Engineer: This site mixes an exposed strand, whose backbone offers hydrogen bonds, with leucines, a tryptophan and several charged side chains. How does one small protein suit them all? The target is the Disease resistance R13L4/SHOC-2-like LRR domain-containing protein from Oryza meyeriana var. granulata, and the binder is a 71-residue minibinder.

Target sequence: MPSTSPPRENLQSLKLKGELGELPQWIGKLQNLVKLRLEYTKLENPDAAIKVLGALPSLAILHLLEDSFKSGEAGIRLNFRPEDKMFPSLRMLLVSYISELESVKFETGAMPKLELLQFDVSSACRAGFFSGLELLPSLKEFMLDSYSYKDDFMKDLQNQLDKNPNRPILKRY

Starting binder: MRIKYYRLSDGSEIPDPGPDAEGDPDIVRIEQDDNELDITFASPVPLEIDDDGNLVIRDRDNPDNSLRVRL

Analyst: Every structure and outcome here is computed, and none is measured. The binder's third strand pairs with the target's strand from Ser13 to Lys17. Its fourth strand lies against target Leu20 and Trp26, and the stretch from Gln32 to Asp34 hydrogen-bonds to target Arg8. Each step is compared with the parent, the best design so far.

Engineer: Start with I39N. Binder Ile39, in the third strand, makes backbone bonds to target Lys15 and Lys17 and rests against Leu16.

Analyst: Predicted affinity falls sharply, and the variant has no reliable docked position. Asparagine has the same backbone groups, so the likely trouble is a polar amide where a hydrocarbon covered target Leu16.

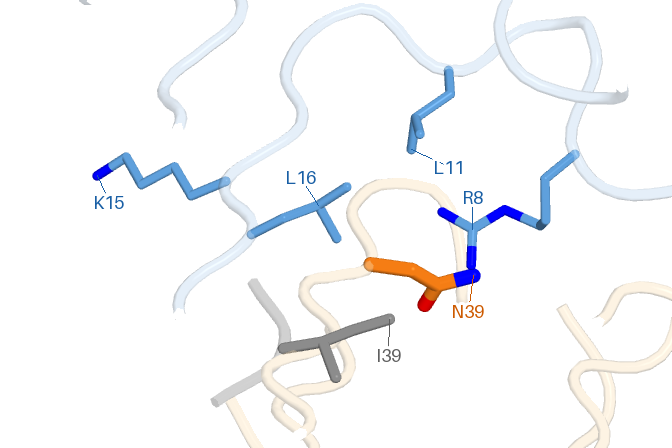
I39N laid onto the parent's pose near target Arg8, Leu11, Lys15 and Leu16, with the old side chain gray, the new one orange and target residues blue. The close-ups each come from a single predicted structure, whose polar contacts are dashed; the text follows the consensus of the predictions, so the two can differ.

Engineer: What about D33S with D38N? The binder's loop residue Asp33 bonds through its backbone to target Arg8, and Asp38 lies against target Lys15.

Analyst: Predicted binding is improved, and this becomes the parent. Ser33 and Asn38 keep the same contacts. Removing two negative charges may ease repulsion within an acidic stretch of the binder, but the contacts don't show a cause, and neither swap can be credited alone.

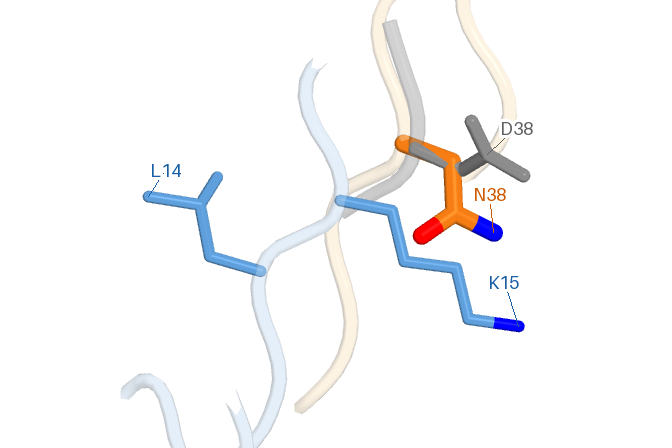
D38N beside target Leu14 and Lys15.

Engineer: And S43A? Binder Ser43 sits in a loop and only grazes target Glu19.

Analyst: That is computed to be favorable, and it is carried forward. Ala43 is just as peripheral, but binder Arg60 gains a hydrogen bond to the backbone of target Leu20. The benefit may therefore be indirect, through how the loop settles.

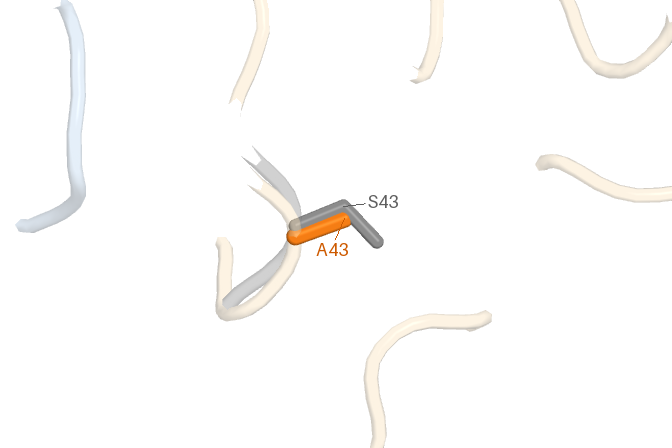
S43A, with no target residue close enough to draw.

Engineer: How does E22Q fare? The binder's Glu22 is a loop residue that brushes target Lys17.

Analyst: Predicted binding is essentially unchanged, so the parent stays. Gln22 makes no lasting contact. Opposite charges that hardly meet probably contribute little.

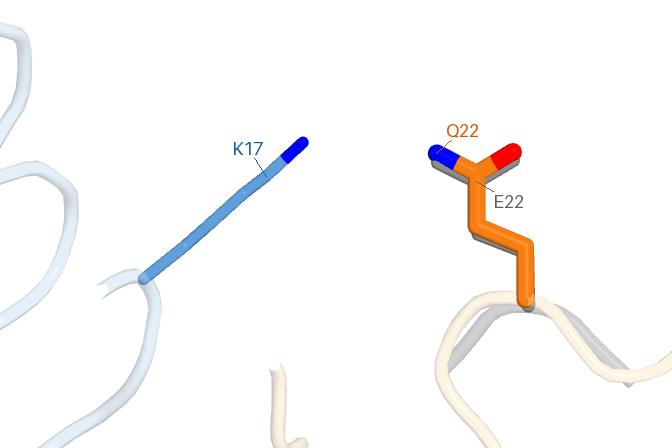
E22Q near target Lys17.

Engineer: Take N35D. Binder Asn35, just before the third strand, pairs its backbone with target Gln12 and Ser13. It also lies against Gln12 and makes a further hydrogen bond to it.

Analyst: Computed binding goes down. Asp35 keeps the pairing and packing but loses the extra bond. An amide can donate a hydrogen bond and a carboxylate cannot, which may account for the lost contact.

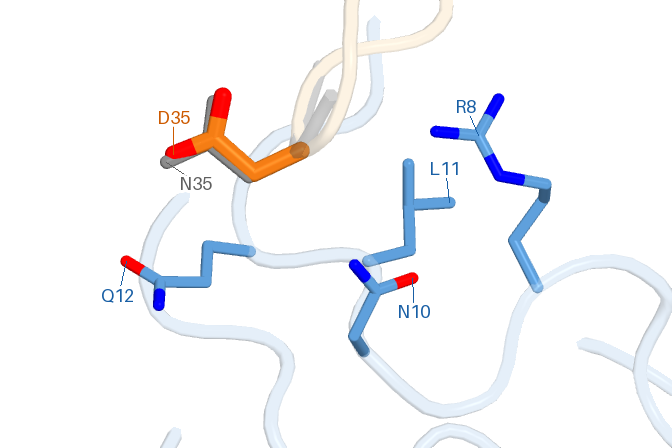
N35D among target Arg8, Asn10, Leu11 and Gln12.

Engineer: What does E36D do? Glu36, in the binder's third strand, leans on target Ser13.

Analyst: It is predicted to be tolerated, without displacing the parent. The shorter acid still reaches Ser13, so length seems to matter little.

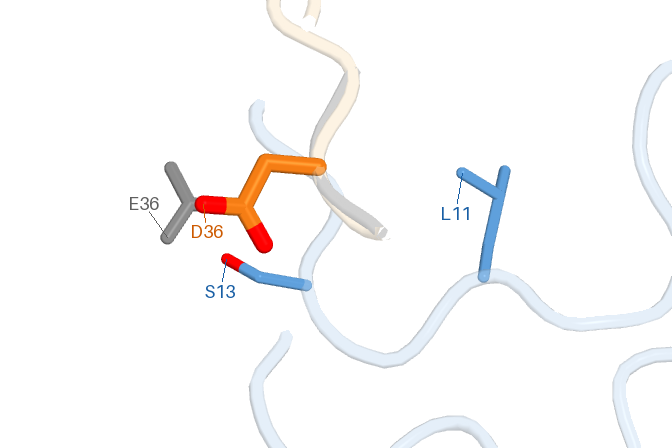
E36D with target Leu11 and Ser13.

Engineer: And E36V, replacing that same glutamate against target Ser13?

Analyst: Predicted affinity again holds about level, and Glu36 stays. Valine touches Ser13 too. Both acids and a branched hydrocarbon serve, suggesting that this contact needs no particular charge.

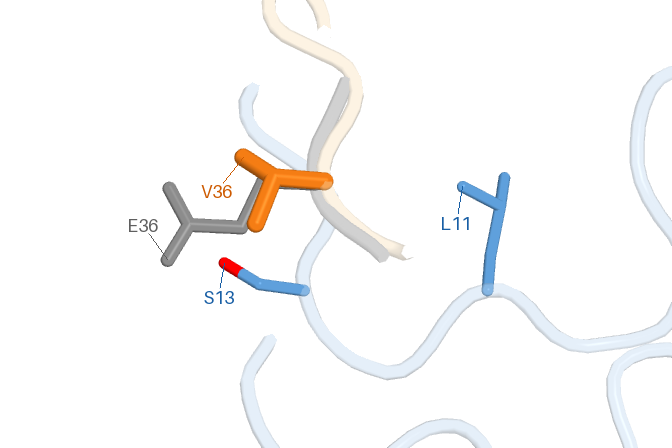
E36V with target Leu11 and Ser13.

Engineer: Now L47M. Binder Leu47, in the fourth strand, contacts target Leu16 and Leu20, and its backbone bonds to Trp26.

Analyst: The swap is predicted to be severely damaging. Met47 keeps only the Leu20 contact. Being hydrophobic is apparently not enough: the flexible, unbranched chain may fit this spot poorly and disturb the backbone bond to Trp26.

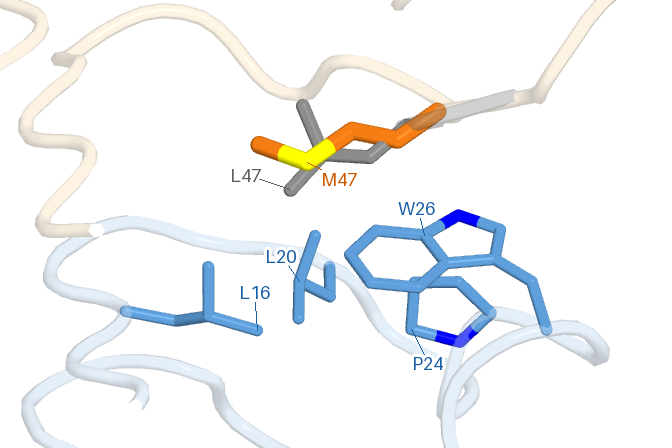
L47M among target Leu16, Leu20, Pro24 and Trp26.

Engineer: What happens with L37D? Binder Leu37 sits against target Leu11 and Leu14 while pairing its backbone with Ser13 and Lys15.

Analyst: Computed binding goes down steeply, and no trustworthy pose emerges. A carboxylate pushed between leucines would give up its water with little in return, which plausibly disrupts the strand pairing.

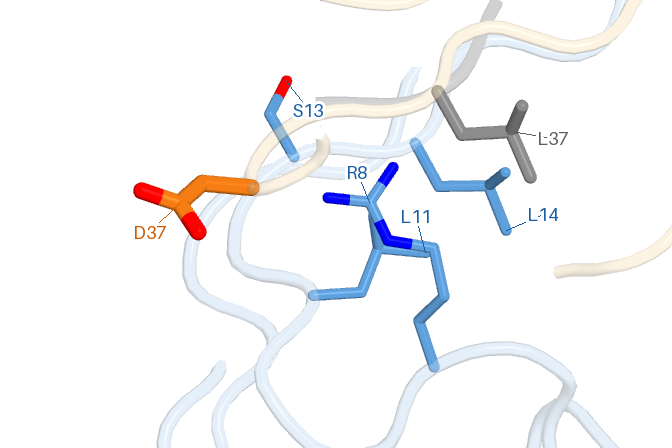
L37D laid onto the parent's pose near target Arg8, Leu11, Ser13 and Leu14.

Engineer: Consider F41H. Binder Phe41 bonds to the backbone of target Lys17 and spreads across Lys17, Gly18, Glu19 and Leu20.

Analyst: Predicted binding is reduced. His41 keeps the backbone bond and touches Gly18 and Glu19, but no longer packs against Lys17 or Leu20. Binder Leu47 also loses target Leu16. The smaller, more polar ring probably covers this patch less well.

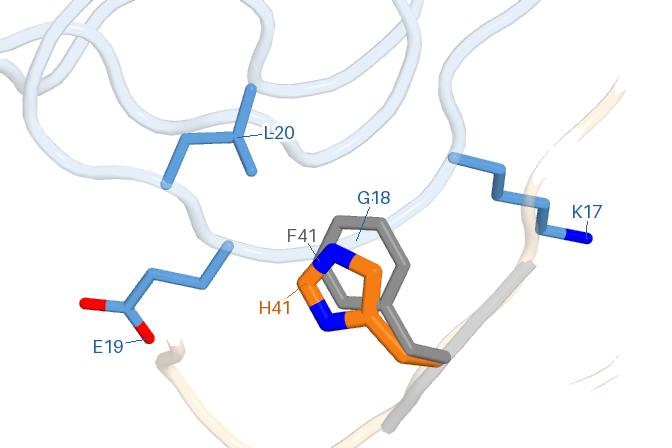
F41H against target Lys17, Gly18, Glu19 and Leu20.

Engineer: What of L37I with D50T? Binder Leu37 meets target Leu11 and Leu14, while Asp50, in the fourth strand, skims target Ser3.

Analyst: Together they are computed to be strongly unfavorable. Ile37 retains leucine's contacts, Thr50 brushes target Arg8, and binder Ile49 now leans on that arginine. But binder Gln32, Ser33 and Asp34 all lose their hydrogen bonds to it. Losing that cluster is a plausible cause, though either swap could be responsible.

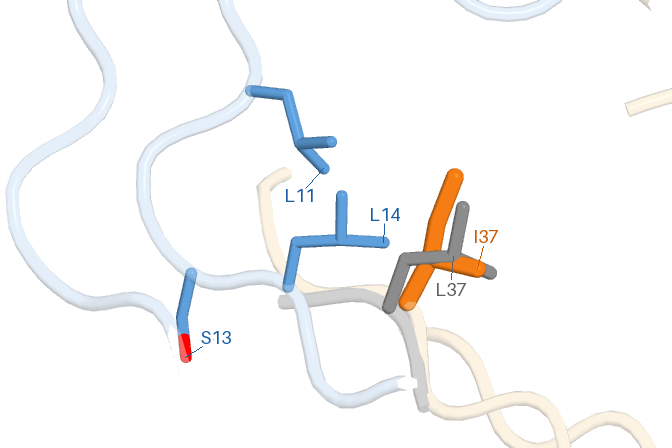
L37I with target Leu11, Ser13 and Leu14.

Engineer: And I39D, at the binder isoleucine that covers target Leu16 and pairs with Lys15 and Lys17?

Analyst: Predicted affinity falls a long way, with no dependable pose. The flanking target lysines might seem to invite an acid, but strand side chains alternate direction, and this one faces the Leu16 side. Like asparagine, aspartate seems too polar for it.

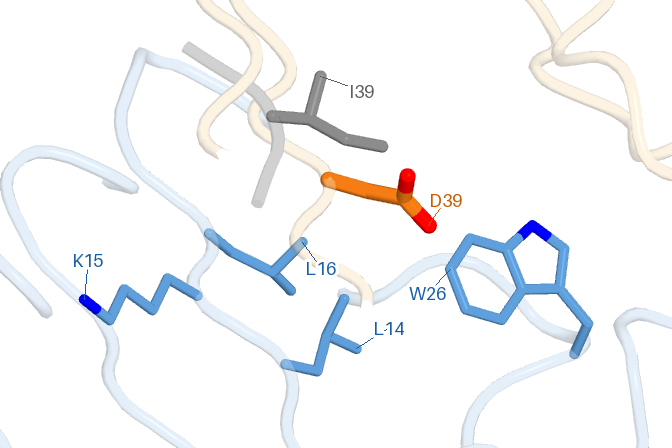
I39D laid out near target Leu14, Lys15, Leu16 and Trp26.

Engineer: How about P46T? Pro46, in the binder's fourth strand, has no consistent contact with the target.

Analyst: It is predicted to be advantageous and joins the parent. Thr46 has no such contact either, so contacts don't explain the gain. Threonine suits strands better than proline and might steady its binder neighbors, Val45 and Leu47, which both bond to the target.

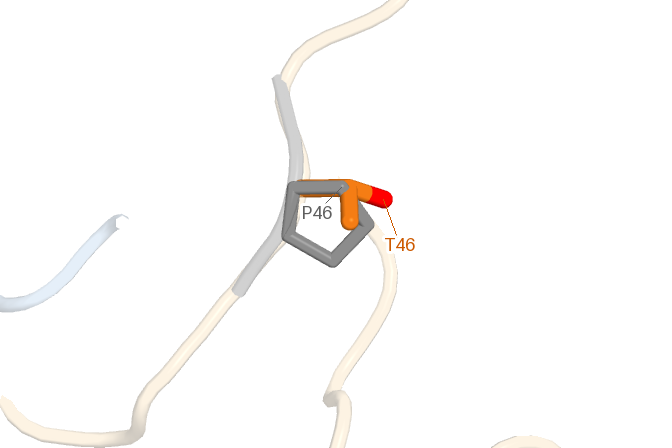
P46T, with no target residue near enough to show.

Engineer: Then E48P with I49V? Binder Glu48 just reaches target Trp26, and Ile49 rests on Pro7 and Trp26.

Analyst: Computed binding stays about the same, and neither is kept. Pro48 still skims Trp26, and Val49 holds both contacts. Binder Leu55 picks up target Pro7 while Leu47 loses Leu16, so small shifts may cancel.

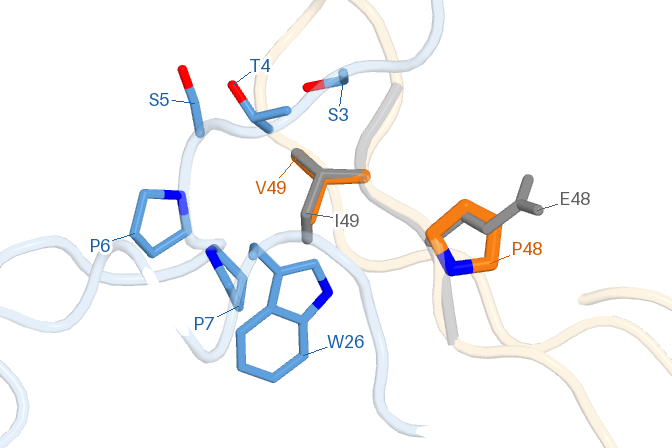
E48P and I49V near target Ser5, Pro6, Pro7 and Trp26.

Engineer: What does N35D do in the present parent, where binder Asn35 still pairs with target Gln12 and Ser13 and has its extra bond to Gln12?

Analyst: This time predicted binding is roughly unchanged, and Asn35 remains. Asp35 loses the same bond as before, so the contacts don't explain the differing outcomes. That bond's value is uncertain, and perhaps depends on the rest of the binder.

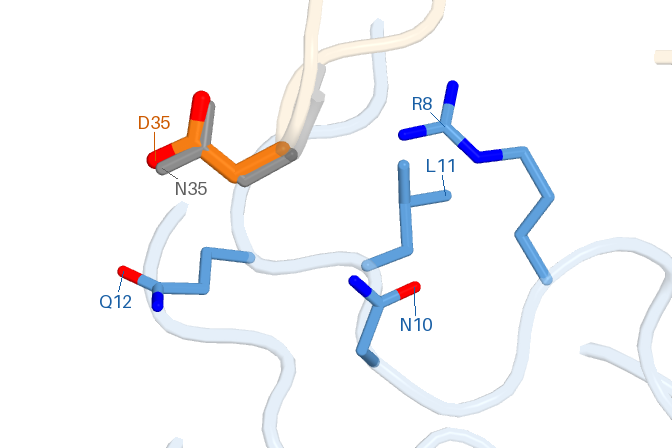
N35D beside target Arg8, Asn10, Leu11 and Gln12.

Engineer: Take P44G with L47A. The binder's loop residue Pro44 lies on target Glu19. Leu47 now contacts target Leu16, Leu20 and Pro24, besides bonding to Trp26.

Analyst: Predicted affinity falls. Gly44 hardly reaches Glu19, and Ala47 keeps the backbone bond but none of the packing. Lost nonpolar contact probably matters, as with methionine, though glycine may also loosen the loop and the two effects can't be separated.

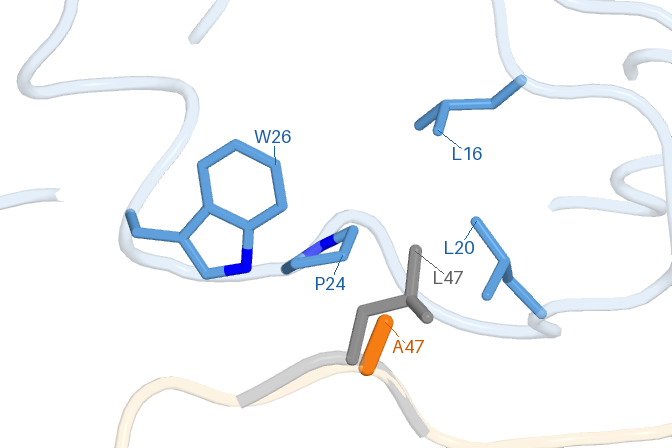
L47A near target Leu16, Leu20, Pro24 and Trp26.

Engineer: And L37A with E48R? Binder Leu37 has its backbone pairing and its contacts with target Leu11 and Leu14, and Glu48 grazes target Trp26.

Analyst: The pair is predicted to be tolerated, and the parent stands. Ala37 keeps the pairing but leaves both leucines, while Arg48 only brushes Trp26. Binder Leu55 gains Trp26, Ile49 loses target Pro7, and Gln32 and Leu71 lose target Arg8. Unless Arg48 is compensating, position 37 seems to cope with less bulk far better than with a negative charge.

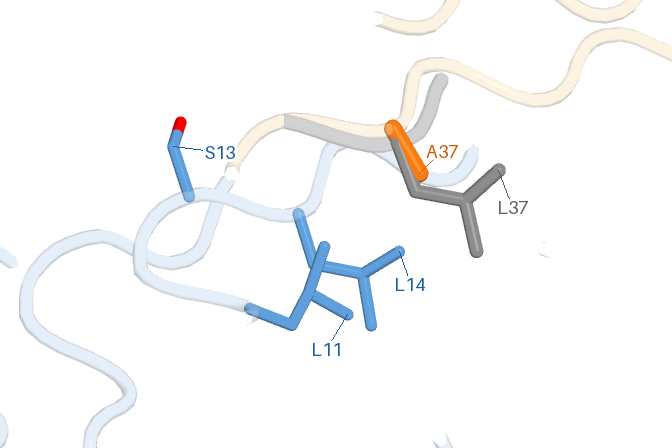
L37A with target Leu11, Ser13 and Leu14.

Engineer: Which design comes out best overall?

Analyst: The one carrying D33S, D38N, S43A and P46T. Its predicted binding is greatly improved over the start, and its modelled interface is confident.

Final binder: MRIKYYRLSDGSEIPDPGPDAEGDPDIVRIEQSDNELNITFAAPVTLEIDDDGNLVIRDRDNPDNSLRVRL

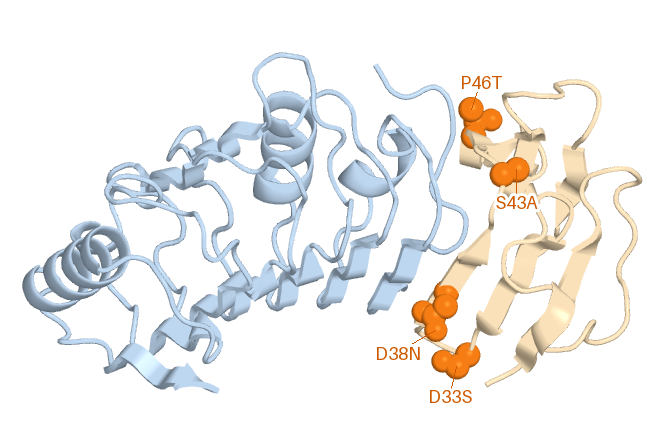
The final complex, with the target pale blue, the binder pale orange and the side chains that differ from the start as orange spheres.

Engineer: So what does this target want from a binder?

Analyst: The predictions favor backbone pairing from binder positions 35, 37, 39 and 41 to target Gln12 through Lys17, backed by nonpolar side chains. They favor isoleucine at 39 over target Leu16, phenylalanine at 41 reaching Leu20, and leucine at 47 against Leu16, Leu20 and Pro24. Leucine suits position 37, although alanine passes in one pairing. The best design also keeps the hydrogen bonds from binder positions 32 to 34 to target Arg8, and the salt bridge from binder Arg60 to target Glu19.

Binder positions 22, 36 and 48 look permissive, and Asn35 is a tentative preference. The computed gains come at the margins: Ser33 with Asn38, alanine at 43 and threonine at 46. The predictions argue against an acid at 37, an acid or amide at 39, histidine at 41, methionine at 47, and changes that strip target Arg8 of its whole cluster of hydrogen bonds.